Student: A tryptophan stands out on the helical face of this target, the SpoOB alpha-helical domain-containing protein from Gracilibacillus. What does a binder need around it?

The target sequence is: MKEQDVVEMLRHYRHDWLNDMQLILGYAQMGKLDKIQSKITEVMERSNQERGLDRLNIPKTMVWLYQLNWRSGTFQLHFQSLIEEQPTIINDEELLAKVQKIFQILPSYQKEYEEYIGTLIFKKVNHTIHIHLTFDTNWINIDALKQKLESLSFIQNVTIQEKLRIEWQE

The starting design, an 85-residue minibinder, is: DDDDDDDDDAIKKQIEKIKEMAKEFIKIMDEKFKEILEIVVKANDDEDDEEKEKIKEVAKEQMKDLAEDLIDFLEKASKILKSNQ

A model of the two together, with the target as the first chain:
């Protein structure tokens, strides 16, 4: 992990934390008790999800994905781990390579002027870790996109009815 | 006084307490974050790879402490809203 990447990550964390606290302060100044409660609940839920991601021990992958959010201009990824129990060993470098291959394909199939909001989910099923990446926004040339993604040897399933969904295991 | 007046005063007291906690917390967190950034920026001038890794670990630990402070603030604020202190 490069030192400049750490500085950039810290600046984005500061921005997010100050925004959350400034919203709580603003709602308090306006006397909006229900909005204070809703924001507190939202931030606590998000922080709990971040602790779940930390237990995955995949720092190189997570830094690369956060940088994609900050630098791409078109991808906005949300991350969620549904793994609540013992940490499971994931090979961080192998996962990063797989994620990079997916994002080498996706930009060629984006519509112009669209923001692509995605969710990357980790869940444990029995003794394996299942990974789902979904996007809400429509793509161009969807048959070709599906074929290209399915050509990746690690991909187990690609569906693209209303939303693109990409599934694999670690 | 009426029960309605007592409820209004309790709600106003809760809101004012959260307001003051948020003001103080924002100030403290901003200063602590500035300190962490200064440590990381100064490490950029060192060019020693082992020293850079040490500083990354220090920054990681201090960021973990800040995240715990945020959770502590949120838990205290939630307790104020749910329990009629």
């Amino acid at each position: 992990m490069k030192e400049q990447d750490v500085v950039e990550m810290l600046r984005h964390y500061r921005h997010d934390w100050l925004n959350d606290m400034q919203l709580i302060l603003g709602y308090a100044q306006m006397g909006k008790l229900d909005k204070i409660q809703s924001k507190i609940t939202e931030v606590m839920e998000r922080s709990n999800q971040e602790r779940g991601l930390d237990r995955l021990n995949i720092p190189k992958t997570m830094v690369w994905l956060y940088q994609l959010n900050w630098r791409s201009g078109t991808f906005q990824l949300h991350f969620q781990s549904l793994i609540e129990e013992q940490p499971t060993i994931i090979n961080d470098e192998e996962l990063l390579a797989k994620v990079q291959k997916i994002f080498q394909i996706l930009p060629s199939y984006q519509k112009e002027y669209e923001e692509y909001i995605g969710t990357l989910i980790f869940k444990k099923v029995n003794h394996t870790i299942h990974i789902h990446l979904t996007f809400d926004t429509n793509w161009i040339n969807i048959d070709a996109l599906k074929q290209k993604l399915e050509s990746l040897s690690f991909i187990q399933n690609v569906t693209i009815q209303e939303k693109l969904r990409i599934e694999w295991q670690e | 006084d009426d029960d309605d007046d007592d409820d209004d005063d309790a709600i106003k007291k809760q809101i004012e307490k959260i307001k003051e906690m948020a003001k103080e917390f924002i100030k403290i967190m901003d200063e602590k974050f500035k300190e962490i950034l200064e440590i990381v920026v100064k490490a950029n001038d060192d060019e020693d790879d082992e020293e850079k890794e040490k500083i990354k670990e220090v920054a990681k630990e201090q960021m973990k402490d800040l995240a715990e402070d945020l959770i502590d603030f949120l838990e205290k604020a939630s307790k104020i809203l749910k329990s009629n202190q």

Tutor: That tryptophan is the target's W17. All the structures and outcomes we discuss are computed predictions, and none is a measurement. The model cannot settle on where the starting design sits, so we begin with no dependable contacts.

Student: The first trial is V41N, in the binder's first helix. How does it fare?

Tutor: It ranks lower than the start, and its placement is still uncertain. Asparagine is more polar than valine, but no contacts explain the drop.

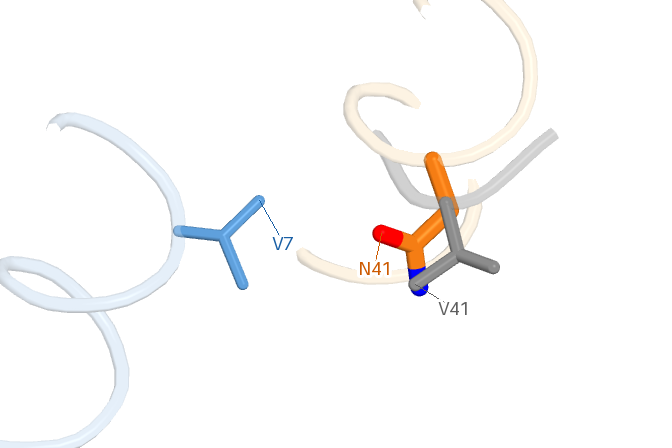
V41N beside target V7, with the old side chain in gray, the new one in orange and target residues in blue. Only one of the repeated predictions is pictured each time, with dashes for its possible hydrogen bonds; the description keeps to bonds found in a majority of the models.

Student: What about L81K, which charges a second-helix position with no known partner?

Tutor: By the model, it is less likely to bind. It also lacks a reliable placement, so the cause stays open.

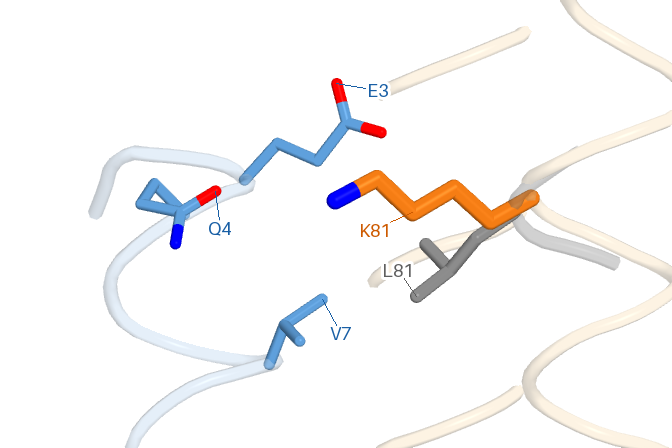
L81K with target E3, Q4 and V7, the old binder laid onto the new pose.

Student: F33Y adds a hydroxyl to a ring in the first helix, again with no contacts to go on.

Tutor: The ranking is about the same, and the binder remains unplaced. We keep the start.

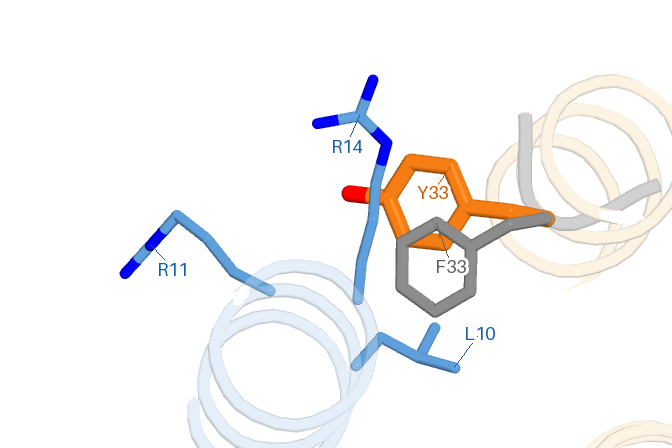
F33Y with target L10, R11 and R14.

Student: And reversing a charge in the second helix, with K82E?

Tutor: It performs much like the start in silico. Neither charge gives a trustworthy interface.

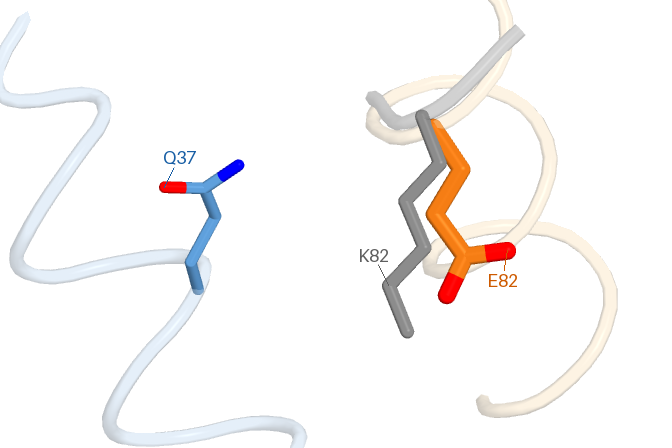
K82E with target Q37.

Student: I15F puts a larger, aromatic side chain early in the first helix. What happens?

Tutor: Predicted affinity is lower. With neither version docked convincingly, I can't point to a clash.

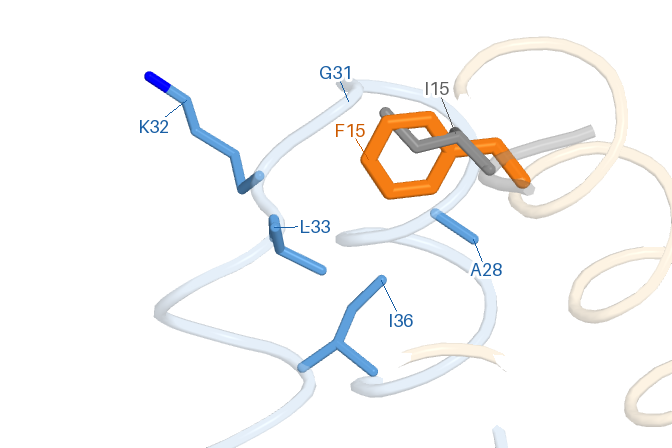
I15F with target A28, G31, K32, L33 and I36.

Student: K56G removes a side chain from the second helix.

Tutor: That underperforms in silico, still without a settled position. Glycine tends to destabilize helices, which may contribute. The start remains the running best.

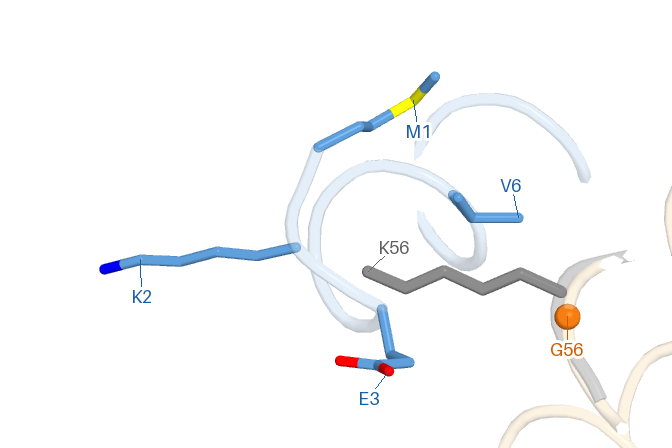
K56G with target M1, K2, E3 and V6.

Student: L70R swaps a second-helix leucine, also without known partners, for a long, positive side chain.

Tutor: It ranks far higher and becomes the running best, now with a confident placement. Binder R70 lies against target W17, forms salt bridges with target D20 and E50, and hydrogen-bonds to target S47, although the target's positive R46 is close by. Arginine probably suits this spot because its stem can cover the ring while its tip reaches polar partners that leucine cannot satisfy.

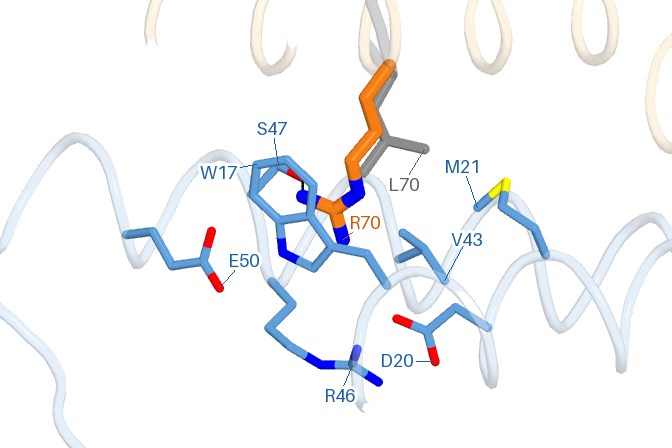
L70R with target W17, D20, M21, V43, R46, S47 and E50.

Student: On that design, binder I28 in the first helix makes no consistent contact with the target. What does I28T do?

Tutor: The ranking hardly moves, so it isn't kept. Threonine finds no partner either, and binder V40 loses touch with target V6. The position seems to matter little to the interface.

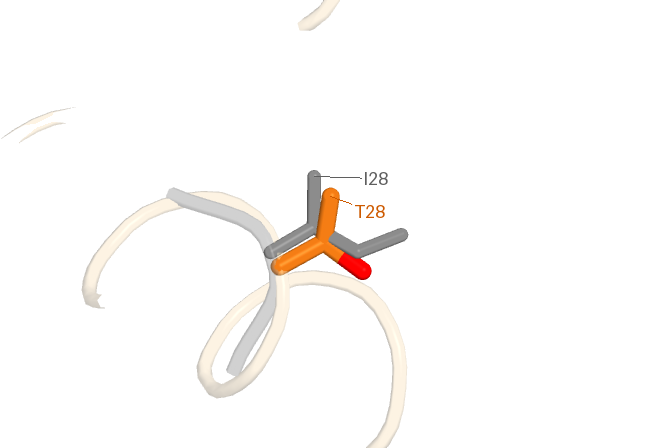
I28T, with no target residue close enough to be drawn.

Student: Now I15N and L37W together, both in the first helix. Binder I15 rests against target A28, G31, L33 and I36, and binder L37 against target V7, L10 and R11.

Tutor: The pair is far less likely to bind, by the model, which can no longer place the binder. Asparagine may be too polar for its greasy patch, or tryptophan too bulky for its space. This trial can't separate the two.

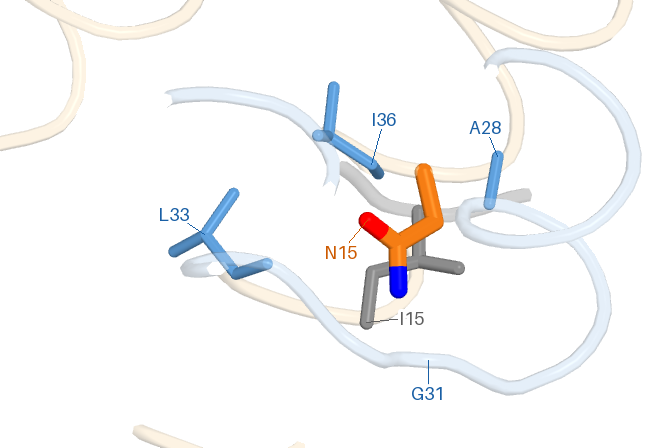
I15N with target A28, G31, L33 and I36.

Student: What about L37I alone, changing the shape of the side chain that meets target V7, L10 and R11?

Tutor: Predicted affinity is higher, and it joins L70R in the running best. Binder I37 keeps target L10 and R11, while binder V41 takes over the contact with target V7. Isoleucine branches nearer the backbone, which may let the helices fit together more closely.

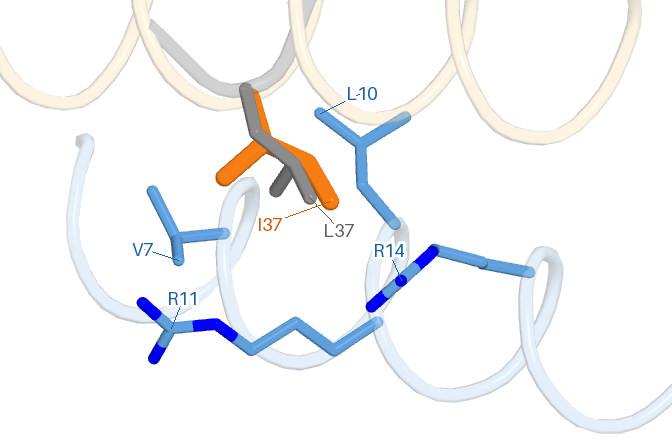
L37I with target V7, L10, R11 and R14.

Student: Next come F33H and V41L in the same helix. Binder F33 touches target Y13, R14 and W17, and binder V41 touches target V7.

Tutor: Together they rank lower and are dropped. Binder H33 keeps target R14 and W17 but loses Y13, while binder L41 still meets target V7. The surroundings rearrange too. Binder M29 leaves target L18 and M21, binder M63 shifts from target W17 to Y13, binder F25 reaches W17, and binder R70 hydrogen-bonds to Y13. A smaller, more polar ring may fill this region less well, but the leucine could share the blame.

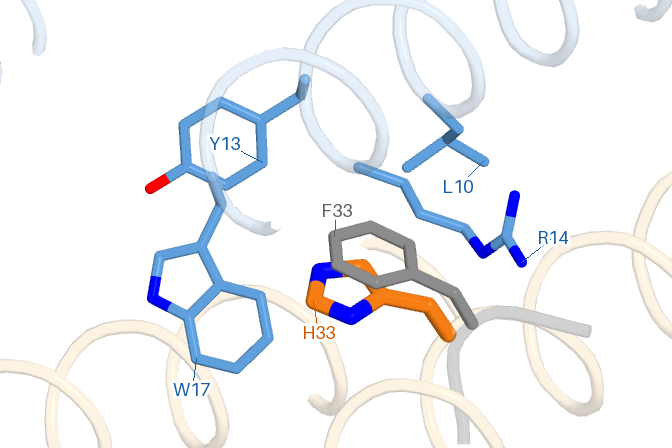
F33H with target L10, Y13, R14 and W17.

Student: In the second helix, binder I71 only grazes target S47 and R51, and binder S78 just brushes target I40 and M44. How do I71D and S78M do together?

Tutor: They outperform the running best in silico, and both are carried forward. Binder D71 hydrogen-bonds to target S47 and forms a salt bridge with target R51, while binder M78 lies along target Q37 and I40. Binder R70 gains target M21 and gives up its bridge to D20, but also escapes the like charge of R46. Binder F73 now reaches target I24. An acid facing arginine and a longer nonpolar chain facing isoleucine both make chemical sense, so neither mutation gets sole credit.

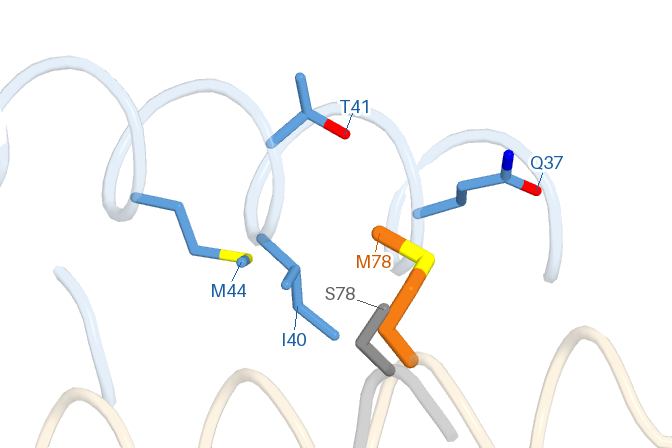
S78M with target Q37, I40, T41 and M44.

Student: Binder E75, in that helix, has only a glancing contact with target M44. What if E75Q removes its charge?

Tutor: Predicted affinity is essentially unchanged, and E75 stays. Glutamine is just as marginal against target M44, suggesting that this charge matters little.

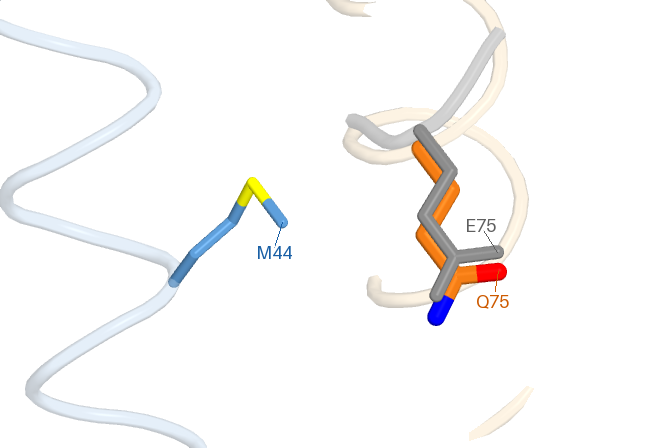
E75Q with target M44.

Student: L66V shortens a second-helix side chain that leans on target W17.

Tutor: The model finds it less likely to bind, so we keep leucine. Valine still touches target W17, but there are losses farther along. Binder V40 and K52 stop nestling against target E3, and binder K56 loses its hydrogen bond to the backbone of target M1, though V40 gains target L10. Perhaps the shorter side chain shifts how the binder sits and loosens that end.

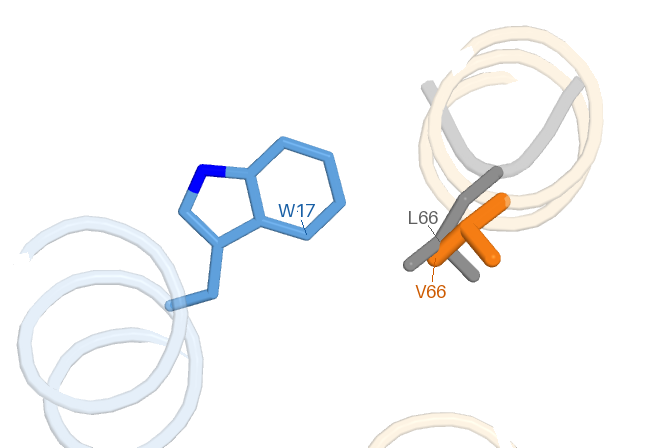
L66V with target W17.

Student: Binder M29, in the first helix, spans target W17, L18 and M21. What does M29P give?

Tutor: It ranks far lower and is discarded. Proline holds no lasting contact with the target. Binder R70 also loses target M21 and binder F73 loses target I24, although binder I15 gains target I36. The likely cost is twofold: a long hydrophobic side chain is gone, and proline interrupts the helix's backbone hydrogen bonds.

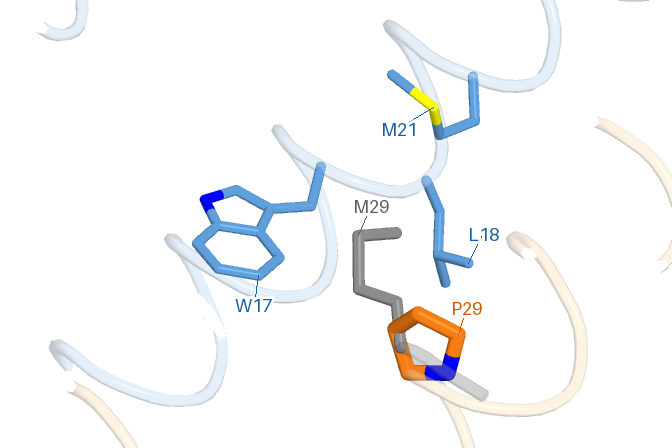
M29P with target W17, L18 and M21.

Student: And R70H? That binder arginine covers target W17 and M21, hydrogen-bonds to target S47 and pairs with target E50.

Tutor: Histidine underperforms in silico and isn't adopted. It retains only target W17. Binder F73 again loses target I24, and binder K52 and K56 no longer lie against target E3. Histidine is shorter and mostly uncharged so, like the original leucine, it probably cannot serve both the ring and the polar residues beyond.

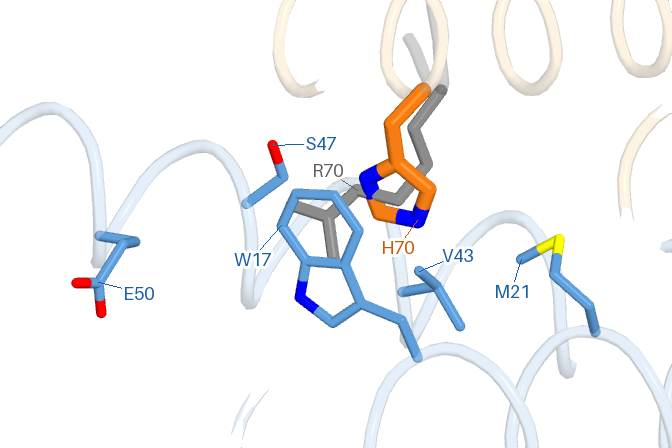
R70H with target W17, M21, V43, S47 and E50.

Student: Which design comes out best overall?

Tutor: The one carrying L37I, L70R, I71D and S78M. It ranks far higher than the start and has a confidently predicted interface.

Its sequence is: DDDDDDDDDAIKKQIEKIKEMAKEFIKIMDEKFKEIIEIVVKANDDEDDEEKEKIKEVAKEQMKDLAEDRDDFLEKAMKILKSNQ

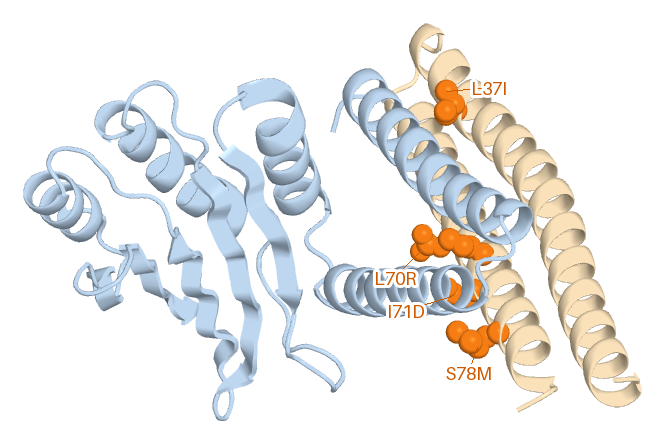
The final complex, with the target in pale blue, the binder in pale orange and side chains that differ from the start as orange spheres.

Student: So what does this target want from a binder?

Tutor: The predictions favor two helices that surround target W17 with hydrophobic side chains, here binder M29, F33, M63 and L66. Beside them they favor a long, positive residue at binder position 70, able to cover the ring and reach target S47 and E50. That has the clearest support from single mutations. An acid at binder 71 facing target R51 and a methionine at binder 78 against target Q37 and I40 are favored as a pair.

Toward one end, isoleucine is preferred to leucine at binder 37, against target L10 and R11, with binder K52 and K56 forming salt bridges to target E3. Toward the other, binder I15, F73, L74 and L81 cover the largely nonpolar surface around target I24, A28, L33 and I40, though their individual worth is less well established. Binder positions 28 and 75 tolerate the substitutions tried.

The predictions argue against proline at binder 29, valine at 66, and leucine or histidine at 70. They also disfavor I15N with L37W and F33H with V41L, each of which combines a more polar side chain with a bulkier one on the nonpolar face.